Researcher: The target is acylphosphatase from Gloeobacter violaceus, and the site spans a strand near its C-terminus and a neighbouring helix. The binder is a 63-residue minibinder.

Target sequence: MATAVRAHVWVGGKVQGVYFRAATREAAQRQGVAGWVRNLPDGRVEAVFEGPPAAVQRLIDWCRQGPPAAVVEQLRVAYELPEGLTHFEVLRS

Starting binder: DPRVLFELEIKKQKDKKGKLVWRIIRARFFTRDPDFLYFFYDNVGDKNIKKQLKKEIEKFLAQ

Predicted complex (target, then binder):
Amino acid sequence: MATAVRAHVWVGGKVQGVYFRAATREAAQRQGVAGWVRNLPDGRVEAVFEGPPAAVQRLIDWCRQGPPAAVVEQLRVAYELPEGLTHFEVLRS
Amino acid sequence: DPRVLFELEIKKQKDKKGKLVWRIIRARFFTRDPDFLYFFYDNVGDKNIKKQLKKEIEKFLAQ
């Protein structure tokens, strides 16, 4: 039985208006990872990933690239105790 | 935050050759349990970040 982990991620750069949120949901759903993603007023994208450790890390690695139109320049990652999330959603900003 | 186990800030920076690479600019650890720290380390895919993270963990645990 795989232990779930939780990563809380803030993505900075040219990351809004480039389909980042939709692409993140697609990537998370393909890997069976729960969580959420939203735009922040300061221009960053904020996401949470909960799931198997390797899958969560692959999503963090993906966030460093983002979709083709994105230019990711920085990431903040906080590893937290899981909350028991069961699906992935895009949240309103 | 008592729920945070550790935190990384990483940023694209130019190396000696002018190539953009990912570097850890800040690592903060809220647990000294090496099982947790090396568990996350084992799952890091980027070679540069993984090498840097190993050094940060070793430095922290040596204190």

Modeller: Every structure here is computed, and outcomes reflect predicted interface quality, not measured affinity. The binder's first strand pairs with the target backbone from E73 to Y79, while its first helix meets target P53, A54 and Q57. Each trial is compared with the working design, the best so far.

Researcher: Take the substitutions K12H and I49K. Binder K12, on the first strand, hydrogen-bonds to the backbone of target V72 and E73, while I49, on the second helix, touches target R64.

Modeller: Computed binding goes down sharply. H12 loses the bond to target V72, K49 sits near target R64, and binder D46 loses its salt bridge to that arginine. Repulsion between positive charges probably contributes.

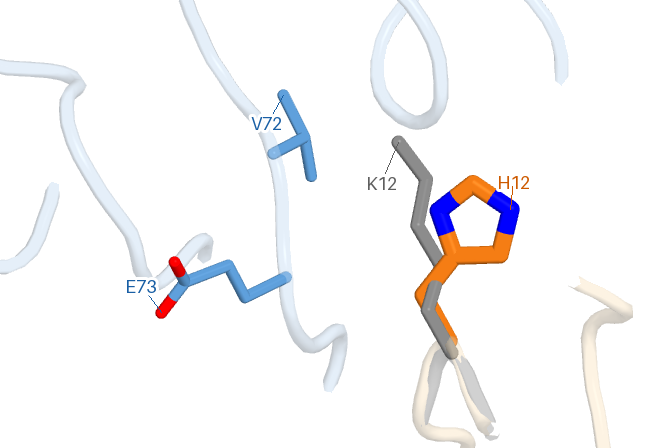
K12H beside target V72 and E73, with the old side chain gray, the new one orange and target residues blue. Here and below, any dashes link polar atoms that lie close in one sampled model; a bond that most other predictions lack is treated as absent in the text.

Researcher: What about F39V and D46L? F39, on the first helix, rests against target P53, and loop residue D46 pairs with target R64.

Modeller: The pair is computed to be strongly unfavorable. No reliable pose emerges, so a smaller helix contact and a missing salt bridge are only possible causes.

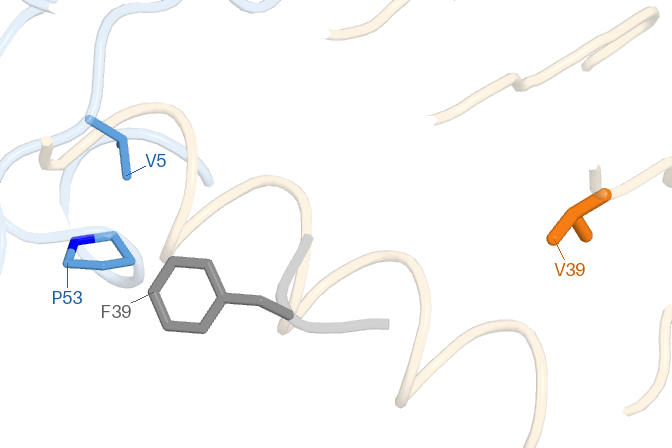
F39V overlaid on the earlier pose, near target V5 and P53.

Researcher: And K12N with W22K? K12 bonds to the target backbone, and W22, on the second strand, covers target R64, V72, E73 and Q74.

Modeller: This variant underperforms badly in silico. N12 keeps both hydrogen bonds, but K22 touches only target R64. Trading a broad ring for a repelling charge is the likely cost.

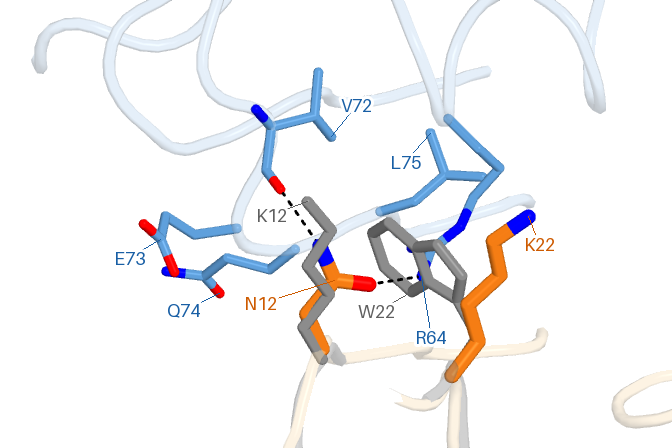
W22K and K12N with target R64 and V72 to L75.

Researcher: Suppose those same two residues change through K12V and W22D.

Modeller: Computed binding goes down. D22 forms a salt bridge with target R64, and V12 lies against target V72 to Q74 but loses the V72 hydrogen bond. The new contacts apparently cannot replace the old.

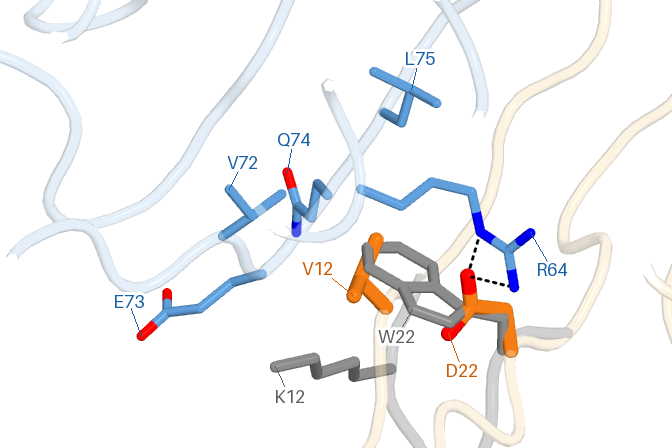
K12V and W22D with target R64 and V72 to L75.

Researcher: How do E9I and F39L fare? E9, on the first strand, touches target R76, and F39 touches target P53.

Modeller: Computed binding goes up, and both enter the working design. Each keeps its partner, while binder W22 gains target L75. Isoleucine's preference for strands may help, or leucine may fit the proline better, but their effects cannot be separated.

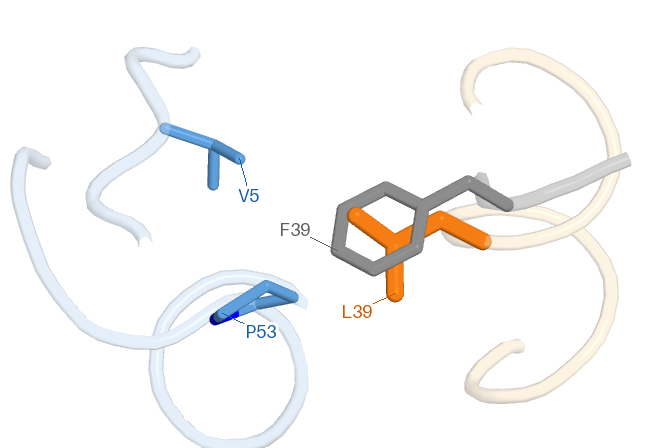
F39L near target V5 and P53.

Researcher: Consider I10L and V44I. Strand residue I10 contacts target R64 and L75, and loop residue V44 meets target Q57.

Modeller: The combination outperforms the working design in silico and replaces it. L10 keeps target L75 but loses R64, I44 stays on target Q57, and binder N43 gains target P53. Subtle repacking may account for the improvement.

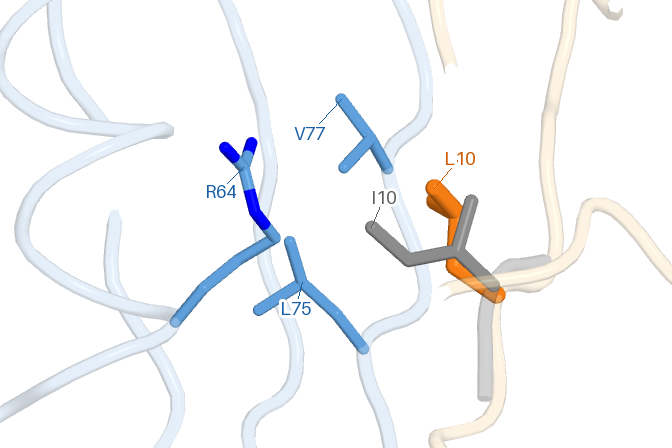
I10L among target R64, L75 and V77.

Researcher: What of W22Q and D46W? Both old residues engage target R64, and W22 also covers target V72 to Q74.

Modeller: Computed binding drops steeply. Q22 hydrogen-bonds to target R64 but leaves the target strand, while W46 contacts target I60, D61 and R64 without a salt bridge. A ring against the helix seemingly does not make up for these losses.

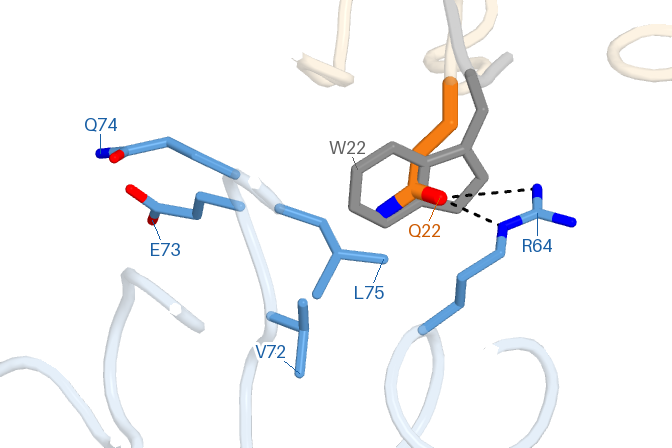
W22Q with target R64 and V72 to L75.

Researcher: Take K12T and F40M. K12 holds target V72 and E73, while F40, on the first helix, sits against target V5 and Y79.

Modeller: Together they are computed to be highly unfavorable, with no dependable placement of the binder. Disturbing two separate patches at once may be responsible.

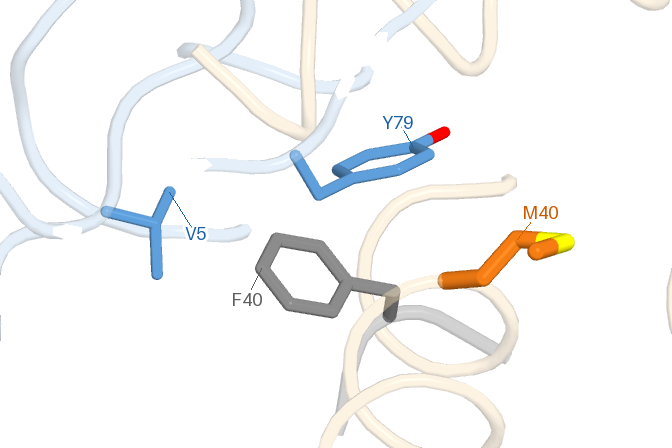
F40M overlaid on the earlier pose, near target V5 and Y79.

Researcher: And E7M with G45I? Strand residue E7 touches target A78 and forms a salt bridge with R76, while loop residue G45 grazes target D61.

Modeller: Computed binding holds about level, so neither is kept. M7 retains both contacts without the salt bridge, and I45 still hardly reaches the target. That charge pair looks dispensable here.

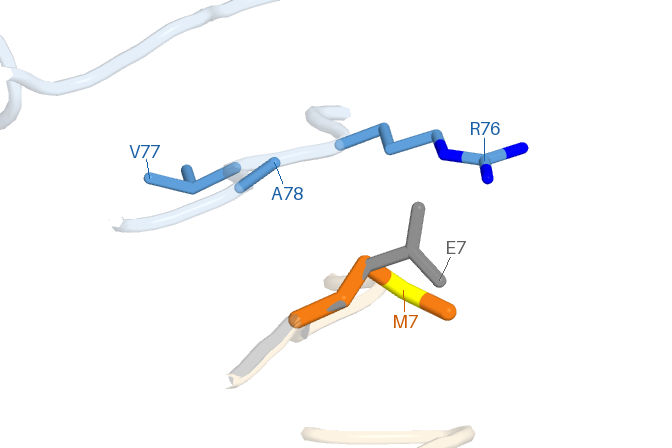
E7M beside target R76, V77 and A78.

Researcher: What happens with L8K and L39P? Strand residue L8 pairs with the backbone of target V77 and touches Y79, and L39 meets target P53.

Modeller: The variant underperforms severely in silico, and its pose is uncertain. Proline could disrupt the binder's helix, and lysine could bring charge into a nonpolar contact.

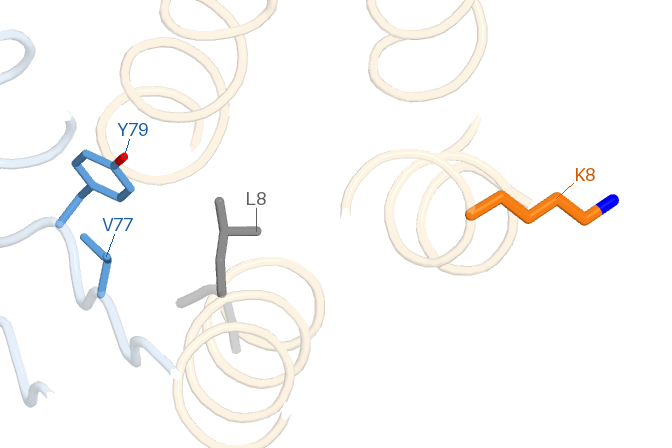
L8K overlaid on the earlier pose, near target V77 and Y79.

Researcher: Consider R3W and W22Y. Loop residue R3 bonds to target L81 and lies near target R6, while W22 spans target R64 and V72 to Q74.

Modeller: Computed binding falls. W3 keeps backbone pairing with target L81 but loses another hydrogen bond there. Y22 bonds to the backbone of target R64 and loses the strand contacts, suggesting its ring is too small to span both.

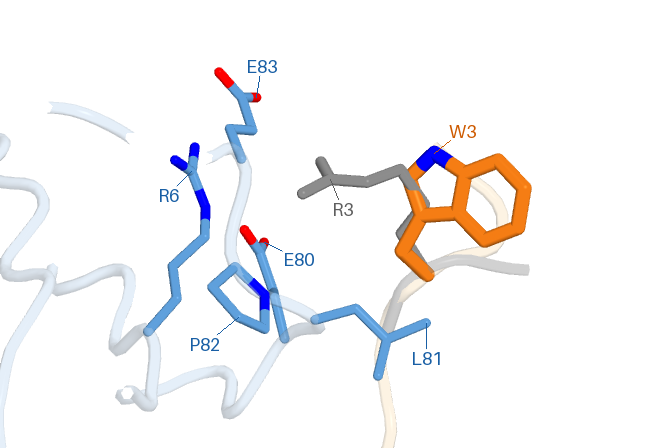
R3W near target R6 and E80 to E83.

Researcher: How about I9T and F40D? I9 leans on target R76, and F40 on target V5 and Y79.

Modeller: There is little change in silico, and the working design stays. T9 only brushes the target, D40 contacts target P53, Q57 and Y79, and binder L39 shifts onto target V5. That rearrangement may compensate for the missing ring.

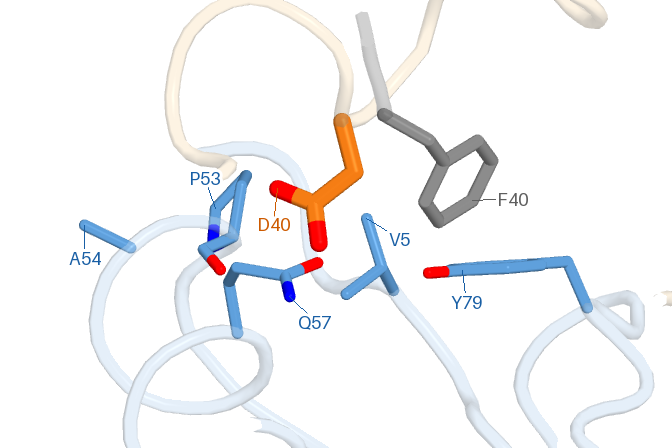
F40D among target V5, P53, Q57 and Y79.

Researcher: And F6I with K12Y? Strand residue F6 meets target Y79 through backbone and side chain, and K12 holds target V72 and E73.

Modeller: Computed binding goes far down, leaving no trustworthy pose. Changing both ends of the pairing strand may unsettle it.

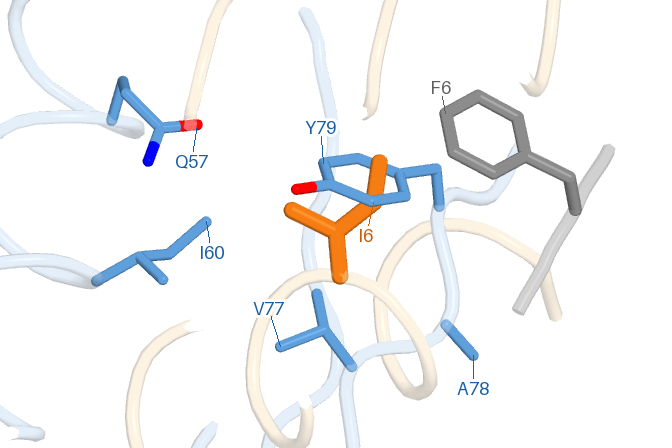
F6I overlaid on the earlier pose, near target Q57, I60 and Y79.

Researcher: What about L8Y and F40Y? Both old residues touch target Y79, with L8 also pairing with target V77 and F40 meeting target V5.

Modeller: Computed binding is essentially unchanged, and neither is carried forward. Y8 adds a hydrogen bond to target Y79 and rests against V77, while Y40 keeps the old contacts. There seems to be room for tyrosines, but no clear reward.

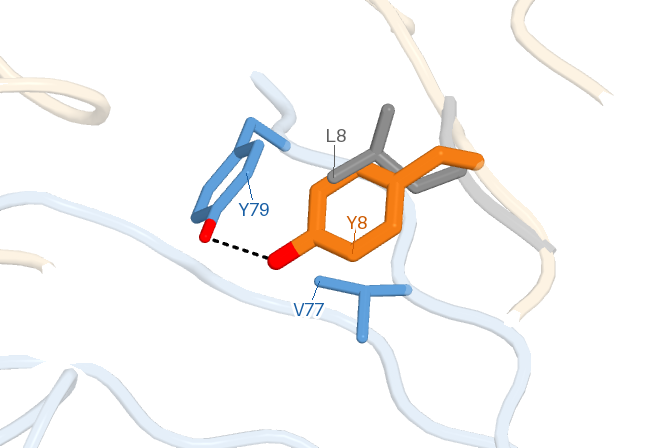
L8Y beside target V77 and Y79.

Researcher: Consider L8F and L10H. L8 meets target V77 and Y79, and L10 pairs with and leans on target L75.

Modeller: The variant underperforms by a wide margin in silico. F8 keeps its partners and H10 adds a hydrogen bond to target R64, but binder D46 loses its salt bridge there. A polar ring may be poorly suited beside target L75.

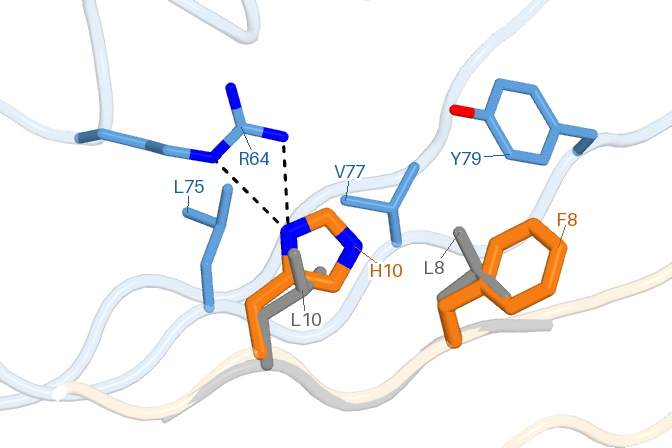
L10H and L8F with target R64, L75, V77 and Y79.

Researcher: Take R3K and K12L. R3 bonds to target L81, and K12 to target V72 and E73.

Modeller: This is computed to be very unfavorable, and the binder cannot be placed reliably. Losing the lysine at 12 may matter, though probably not just for its hydrogen bond, since N12 keeps that bond in a variant that also falls.

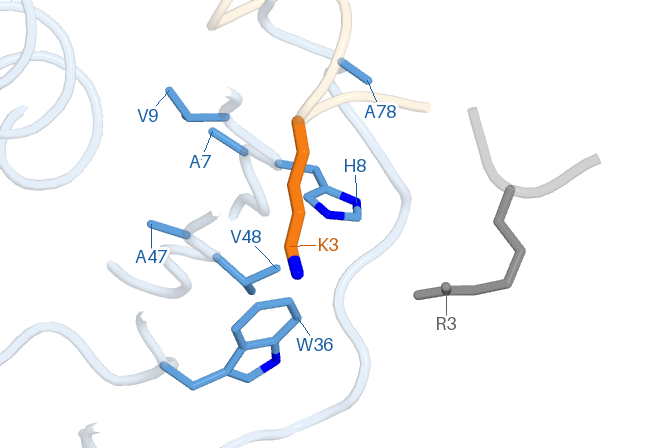
R3K overlaid on the earlier pose, with target A7, H8, V9, W36 and A78.

Researcher: How do I9L and F40M fare? I9 touches target R76, and F40 lies against target V5 and Y79.

Modeller: Computed binding plunges, with no credible pose. Both variants carrying M40 fare this way, which casts suspicion on the flexible methionine, although neither isolates it.

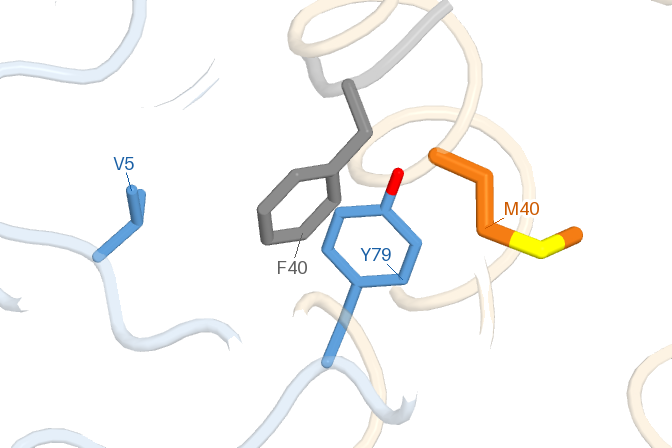
F40M overlaid on the earlier pose, beside target V5 and Y79.

Researcher: And R3M with D46S? R3 holds target L81 near R6, and D46 forms the salt bridge with target R64.

Modeller: The result is roughly a tie in silico, so the working design stands. M3 keeps backbone pairing with target L81, S46 scarcely reaches target R64, and the backbone of binder G45 gains a bond to target D61. That bond may offset the missing salt bridge.

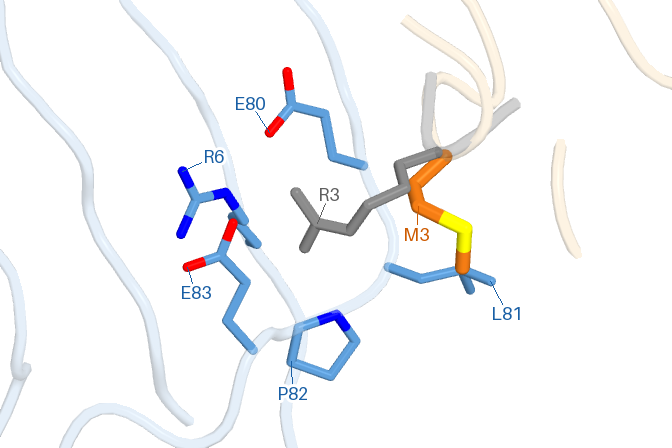
R3M near target R6 and E80 to E83.

Researcher: What of F6L and L10I? F6 pairs with and touches target Y79, and L10 does the same with target L75.

Modeller: Computed binding goes up, and both substitutions are kept. L6 holds target Y79, the restored I10 regains target R64, and binder W22 again reaches target L75. Closer packing there may help, but leucine and isoleucine at 10 each appear in an improved pair, so neither earns the credit alone.

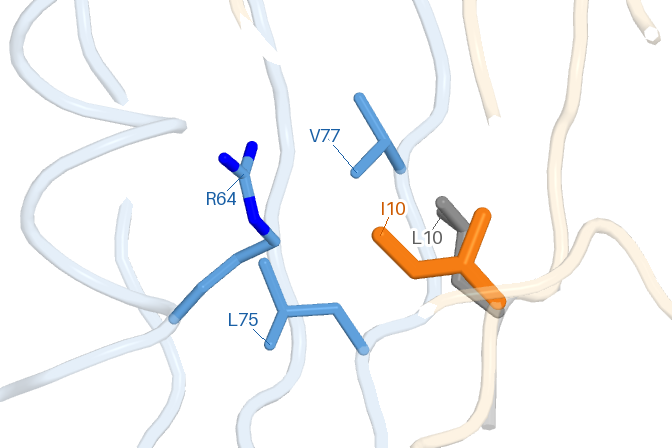
L10I among target R64, L75 and V77.

Researcher: Which design is best overall?

Modeller: The one carrying F6L, E9I, F39L and V44I. It far outperforms the start in silico, and its interface is predicted with confidence.

Final binder: DPRVLLELIIKKQKDKKGKLVWRIIRARFFTRDPDFLYLFYDNIGDKNIKKQLKKEIEKFLAQ

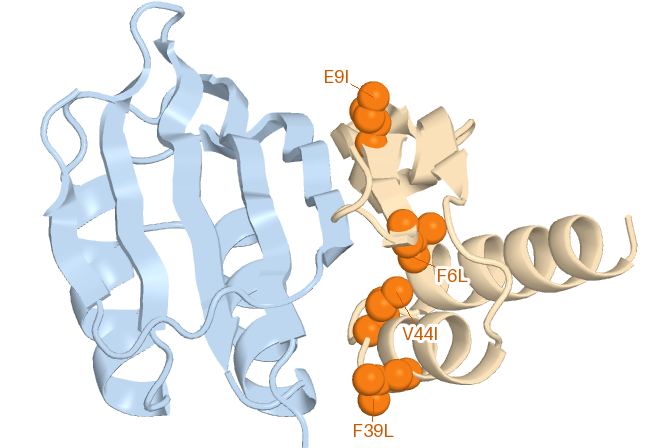
The final complex, with the target pale blue, the binder pale orange and side chains that differ from the start as orange spheres.

Researcher: What does this target want from a binder?

Modeller: The predictions favor a strand paired along target E73 to Y79, with aliphatic side chains at binder positions 6, 9 and 10 against target Y79, R76 and L75. They favor tryptophan at 22, bridging target R64 and the target strand, and lysine at 12. Every variant replacing either does worse, though always with a second substitution.

Elsewhere they favor leucine at 39 against target P53, isoleucine at 44 near target Q57, and phenylalanine at 40 against target V5 and Y79, where variants with tyrosine or aspartate also hold level. The salt bridges from binder positions 7 and 46 appear optional. The paired results suggest avoiding added positive charge beside target R64, lysine at 8, histidine at 10, valine or proline at 39, and methionine at 40.